Target, a head-tail adaptor protein from a Chloroflexota bacterium: MADFAVNAGELRTLITFQQPTIVKDPGGAQKETYANVPTNPTVRAKWVNDHGDESVTSDAGKSIQRATVTIRHRSDVLETWQVLKGGEAWKILSVDPVQGRNRWVVLRVERVKGTV

Starting binder, a nanobody numbered sequentially along its chain: QVQLQESGGGLVQAGGSLRLSCAASERISSFLVMGWFRQGPGKEREFAAAILMKDGDTYYADSVKGRFTISRDNDKNTVYLQMNSLKPDDTAVYYCAALKNPDGIDLANPSDYDYWGQGTQVTVSS

Predicted starting complex, target first:
Amino acid sequence: MADFAVNAGELRTLITFQQPTIVKDPGGAQKETYANVPTNPTVRAKWVNDHGDESVTSDAGKSIQRATVTIRHRSDVLETWQVLKGGEAWKILSVDPVQGRNRWVVLRVERVKGTV
Amino acid sequence: QVQLQESGGGLVQAGGSLRLSCAASERISSFLVMGWFRQGPGKEREFAAAILMKDGDTYYADSVKGRFTISRDNDKNTVYLQMNSLKPDDTAVYYCAALKNPDGIDLANPSDYDYWGQGTQVTVSS
């Protein structure tokens, strides 16, 4: 098991946290969408794509991309949030606080797309 | 500290067209929604149009549907209202409005929007 270590120079990726919200249209219909979280939505992160053996998977012909995302500690991240990176939305699979010399949070994220 | 600035209002004859602009002091992609409201003489502020920033979906009041088109340009931090087939009843002060971080919103309810422009007058003569 490799020792977890992150230095500040590795936090080169800009990400934005978004939370679900409900919009009522003028006709009274409801739609779920996402808005930036109210506190510090945009942060720097270490972003590492998971290239192992996650190939194009059979879920209705869609590809699945996964990544491991490391940020400085914050206690408010919820698995119901999503992560925006380069205009693409990534679902949060897990939020894991990590002990060490500095406090960190590690997110596992995925994006499901019909095309890559 | 968010600032919205409308422009493009003026006097136009019935049947004419006008395009309003709303420039934002922040990236408009940071908002959940931007929209247009209008207030005619002696009336309350009423919903005209809105656009959701995430997916670009648009919504209109019945009174303007088919005549008005809301759009955006993320690179210019600007939202537009193209108004065609204008009628004297469209005479109003038009306000740009926006909301960033809602728990939820009724798009047609002006009380749900946090940020407002100063307004621009549109006058449609018969």

The site comprised the target's strand from Q19 to D25, the loop residue P26, and a second stretch from K31 to P38. The binder's CDR3 ran along the first strand, making backbone hydrogen bonds. Its F47 and Y59 lay against target P26, while its D55 and D57 formed salt bridges with target K31. All structures and effects on binding described here were computed, and none was measured.

The first variant combined S30P in CDR1 with I105L in CDR3. S30 had grazed target N36, while I105 had paired its backbone with target I22 and K24 and rested on V23. The variant was predicted to bind far worse than the starting design. No reliable pose emerged. Proline may have distorted CDR1, or leucine may have suited the strand pairing less than β-branched isoleucine.

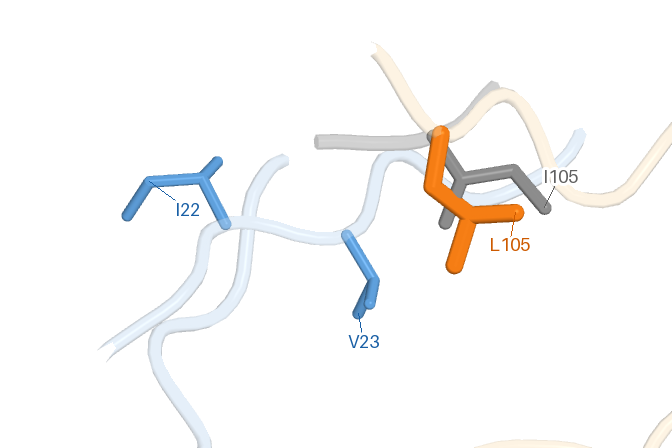
I105L beside target I22 and V23, with the old side chain gray, the new one orange and target residues blue. These views use one predicted model apiece and draw its polar contacts as dashes; the text goes by what most predictions agree on, which may be fewer bonds.

G104S added a side chain where glycine had only brushed target T21 and I22. The predicted outcome was an improvement, and the variant became the working design. Serine lay against target I22, the binder's D103 paired its backbone with that residue, and the backbones of N101 and P102 reached target Q19, although L32 left target T21. Replacing flexible glycine probably steadied CDR3 along the strand.

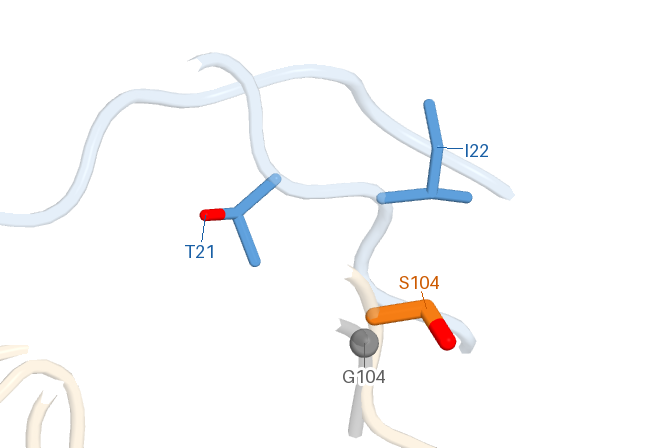
G104S with target T21 and I22.

P102M replaced a proline whose backbone had hydrogen-bonded to target Q19 and T21. With this edit, binding was expected to weaken. Methionine kept only the bond to T21, and the binder's N101 also lost Q19. The proline ring may have held this part of the loop in shape.

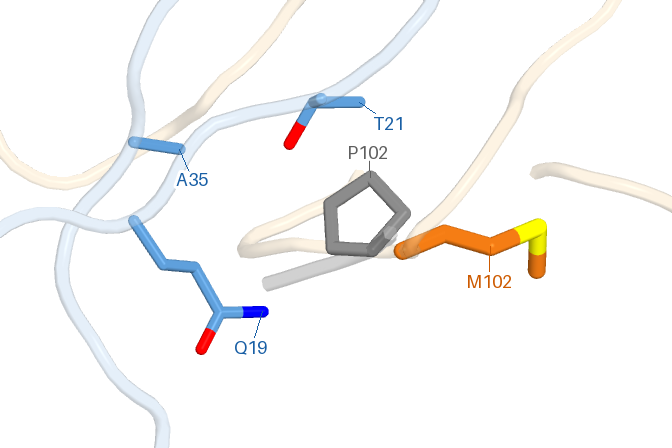
P102M with target Q19, T21 and A35.

L32E put a carboxylate in CDR1, where leucine had rested on target A35. According to the prediction, it made the binder far worse at holding the target. The complex could not be modelled with confidence. A charge is costly to bury, and the methyl group of A35 probably offered nothing in return.

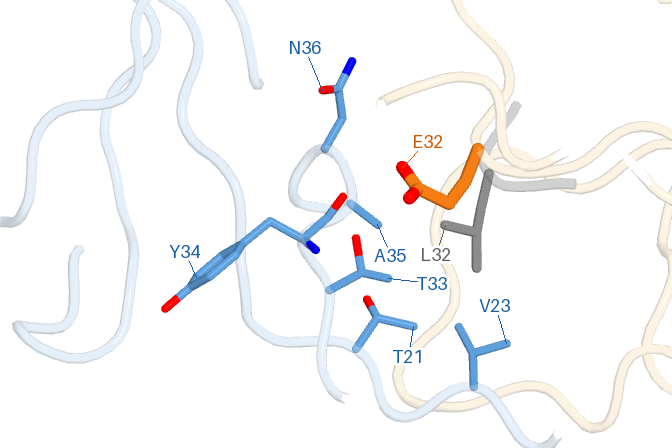
L32E with target T21, V23 and T33 to N36.

N101D and I105E came together. N101 had hydrogen-bonded to target Q19 and N36 and lain against V37 and P38, while I105 had bridged target I22 to K24. The variant looked like a far worse binder than the working design. D101 made no lasting contact, and E105 kept only its backbone bond to target K24. Aspartate lacks the amide that can donate to a backbone carbonyl, and glutamate is a poor partner for target V23, so either could have been responsible.

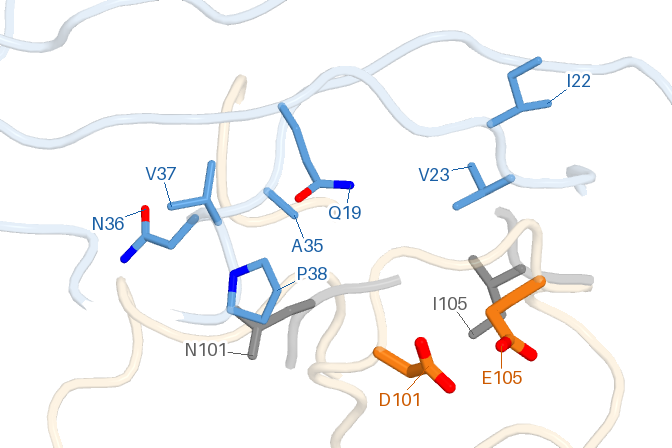
N101D and I105E with target Q19, I22, V23 and A35 to P38.

L32I, Y59I and D103N altered all three CDRs. L32 had touched target A35, Y59 had covered target D25 and P26, and D103 had paired with the backbone of target I22. Predicted binding fell far below that of the working design. No dependable pose was found, and the edits could not be separated, though losing tyrosine's flat face against a proline was one plausible cost.

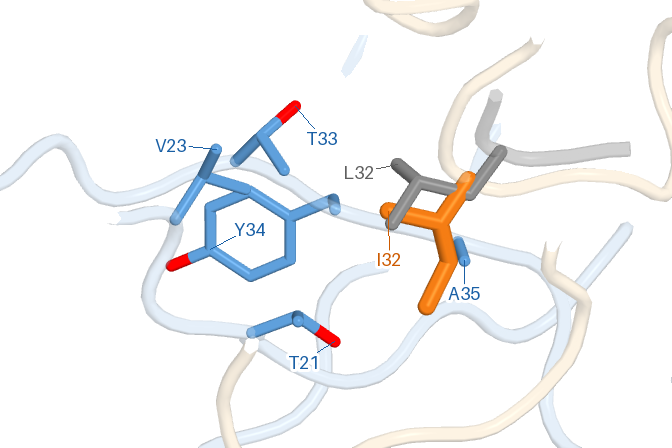
L32I with target T21, V23 and T33 to A35.

N101L and P102F changed neighbours that had together hydrogen-bonded to target Q19, T21 and N36. This variant was computed to bind the target far worse. Its placement was uncertain. Removing both the amide and the proline ring may have undone the local bonding and loop shape at once.

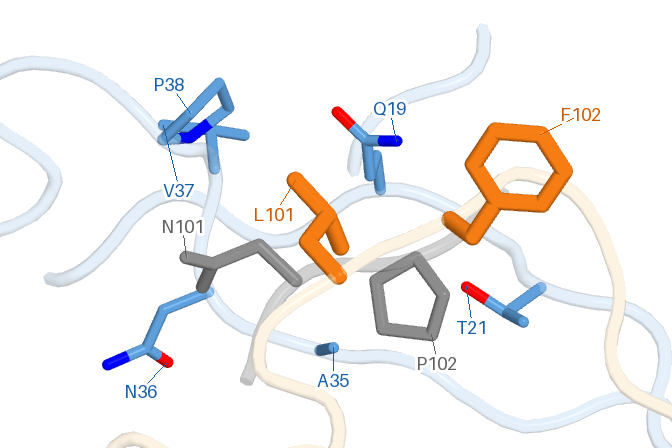
N101L and P102F with target Q19, T21 and A35 to P38.

D103T was paired with A108L. D103 had bonded through its backbone to target I22, and A108 had made no persistent contact. The computed outcome was a gain, and both edits entered the working design. T103 kept the backbone bond and L108 reached target P26, while S104 eased away from target I22. Threonine's preference for strands and leucine's longer nonpolar reach were both plausible contributors.

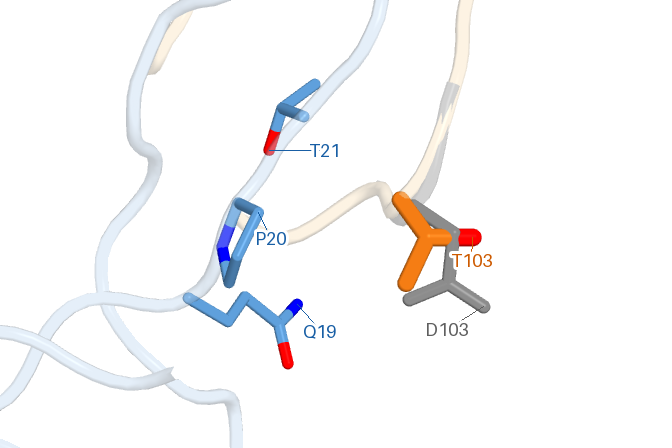
D103T with target Q19, P20 and T21.

L32I was then tried alone, at the leucine resting on target A35. With it, binding was expected to weaken greatly. Isoleucine touched target T21 and T33 as well as A35, while the binder's N101 lost target V37. The contacts did not readily explain so large a loss, although branching close to the backbone may have fitted poorly here.

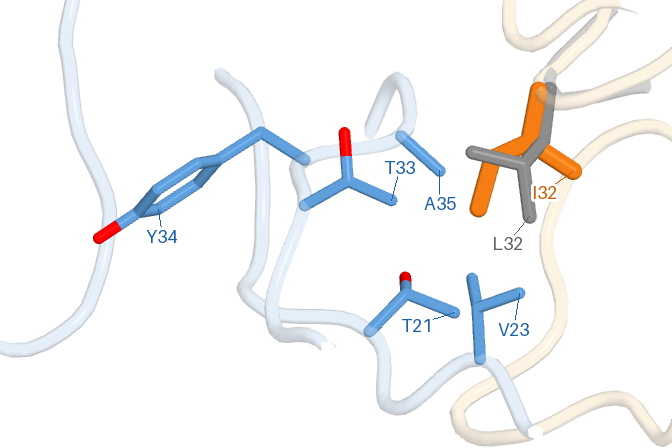
L32I with target T21, V23 and T33 to A35.

L32P and L108T replaced the leucines that had met target A35 and P26, respectively. The prediction made this binder far worse at holding the target. Both new residues kept those partners, but the binder's N101 lost its hydrogen bonds to target Q19 and N36 and its contact with V37. Proline may have reshaped CDR1 and disturbed the adjacent CDR3, though the smaller, more polar threonine could also have contributed.

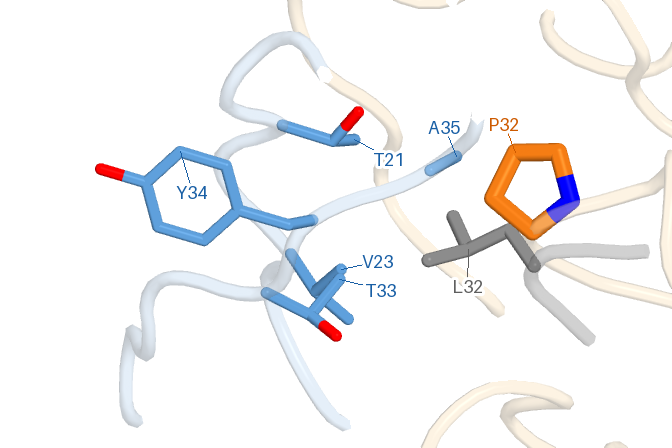
L32P with target T21, V23 and T33 to A35.

T103D restored aspartate where threonine had paired with the backbone of target I22, leaving L108 in place. The variant looked, in the model, like a far worse binder than the working design. The backbone bond survived and S104 regained target I22, so the contacts gave no explanation. The comparison did show that threonine mattered in this background, perhaps because it favors an extended backbone and carries no charge.

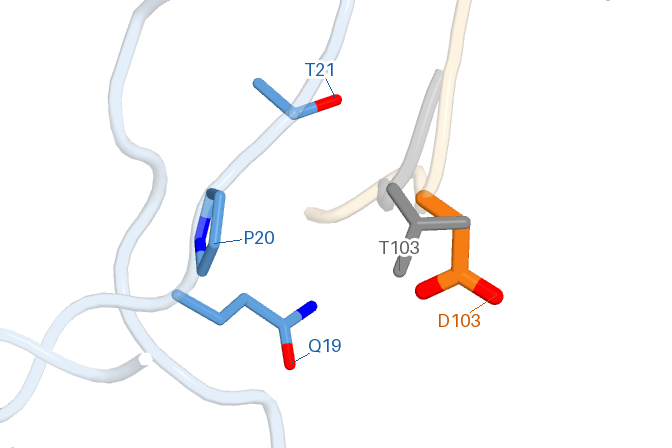
T103D with target Q19, P20 and T21.

L32S and L108M again changed the leucines facing target A35 and P26. Predicted binding was worse than that of the working design. Serine and methionine retained those contacts, and the binder's D106 formed a salt bridge with target K24, but N101 lost target V37. Less nonpolar surface at position 32, or more flexibility at 108, may have accounted for the decline.

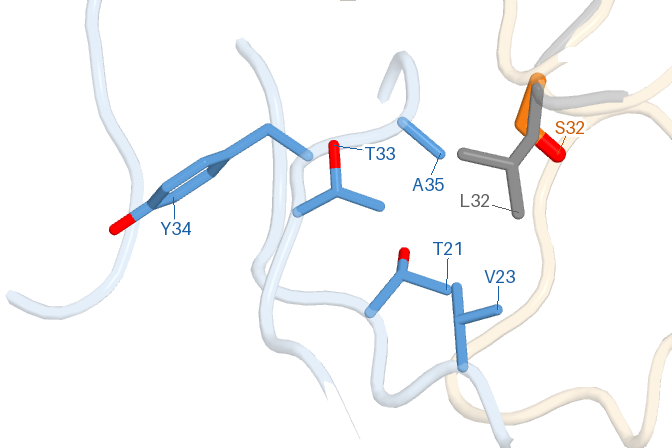
L32S with target T21, V23 and T33 to A35.

L32F, K54S and I105V were introduced together. L32 had rested on target A35, K54 had skimmed target Q18, T33, Y34 and Q82, and I105 had paired with the target strand over V23. The variant was predicted to bind better and became the working design. F32 spread across target T21, V23, T33, Y34 and A35, and the binder's P102 settled against T21 and A35. S54 only grazed target T33, and V105 kept isoleucine's contacts. An aromatic ring spanning both strands was an attractive explanation, but no variant isolated it.

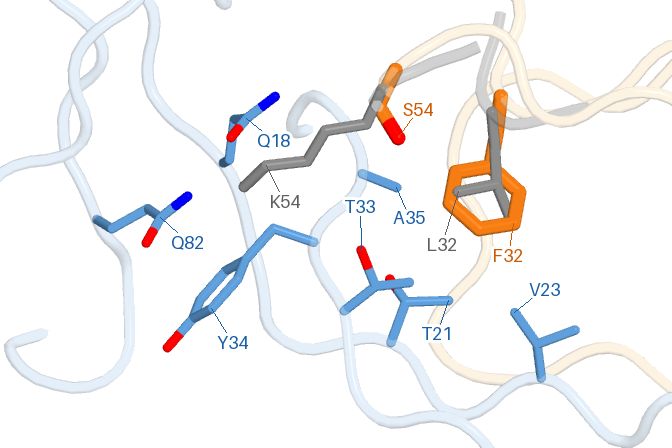
L32F and K54S with target Q18, T21, V23, T33 to A35 and Q82.

S104A, D106Y and L107N all fell in CDR3. S104 had brushed target T21 and I22, D106 had lain against target K24, and L107 had covered target V23 while pairing with the backbone of K24. The predicted outcome was a large loss. A104 bonded to the backbone of target I22, Y106 took up the pairing with I22 and K24 and touched V23, and N107 scarcely reached K24. The binder's Y59 lost target P26, and N101 lost Q19. The loop appeared to have slipped in register, possibly because tyrosine replaced leucine as the nonpolar cover for V23.

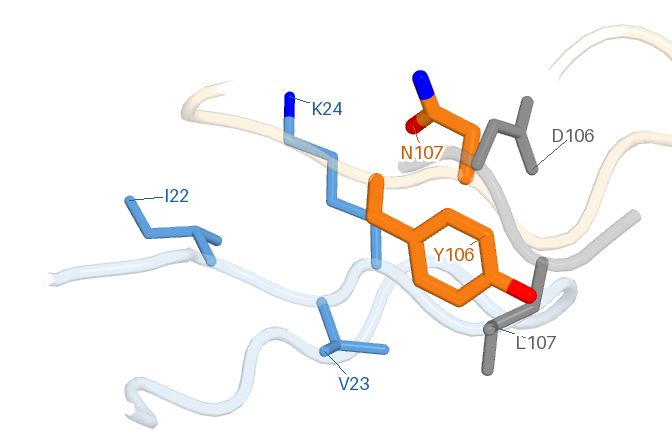
D106Y and L107N with target I22, V23 and K24, the old binder laid onto the new pose.

N101V replaced an asparagine that had hydrogen-bonded to target Q19, N36 and V37 and lain against V37 and P38. With this edit, binding was expected to weaken. Valine retained only the contact with target P38, probably because it could not satisfy the backbone groups that the amide had engaged.

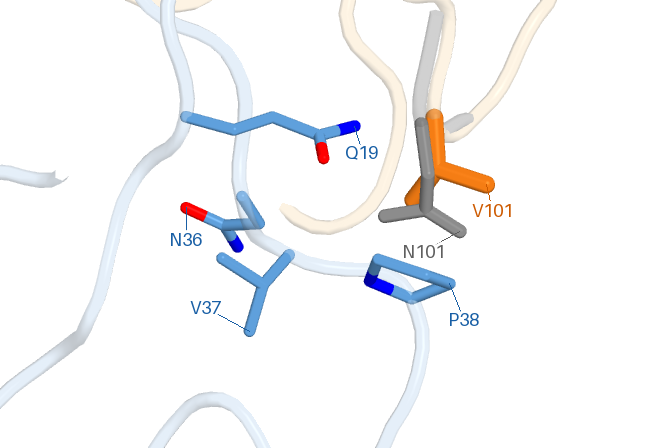
N101V with target Q19, N36, V37 and P38.

The best design carried L32F, K54S, D103T, G104S, I105V and A108L. It had a confidently modelled interface and was predicted to bind far better than the starting nanobody.

Its sequence: QVQLQESGGGLVQAGGSLRLSCAASERISSFFVMGWFRQGPGKEREFAAAILMSDGDTYYADSVKGRFTISRDNDKNTVYLQMNSLKPDDTAVYYCAALKNPTSVDLLNPSDYDYWGQGTQVTVSS

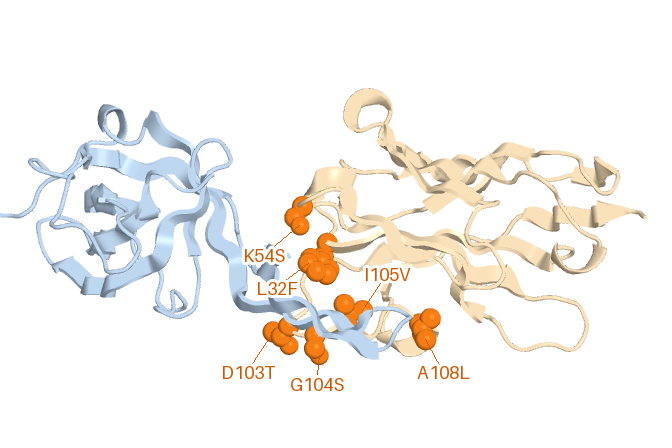
The final complex, with the target pale blue, the binder pale orange and the side chains that differ from the start as orange spheres.

Above all, the predictions favored a CDR3 paired backbone to backbone with target I22 to K24. In the binder, that went with threonine rather than aspartate at 103, serine rather than glycine at 104, β-branched valine or isoleucine at 105, and leucine at 107. Just upstream, they favored asparagine at 101 for the backbone of target N36 and V37, and proline at 102.

Around that pairing, the favored design placed phenylalanine at 32 across the patch between target V23 and A35, and gathered F47, Y59 and L108 about target P26. Its D55 and D57 met target K31, though neither was ever varied. The predictions argued against glutamate or isoleucine at 32 and against giving up the amide at 101 or the ring at 102. They also counselled caution with proline in CDR1 and with charged or polar replacements for the nonpolar residues over target V23, although those were tested only in combination.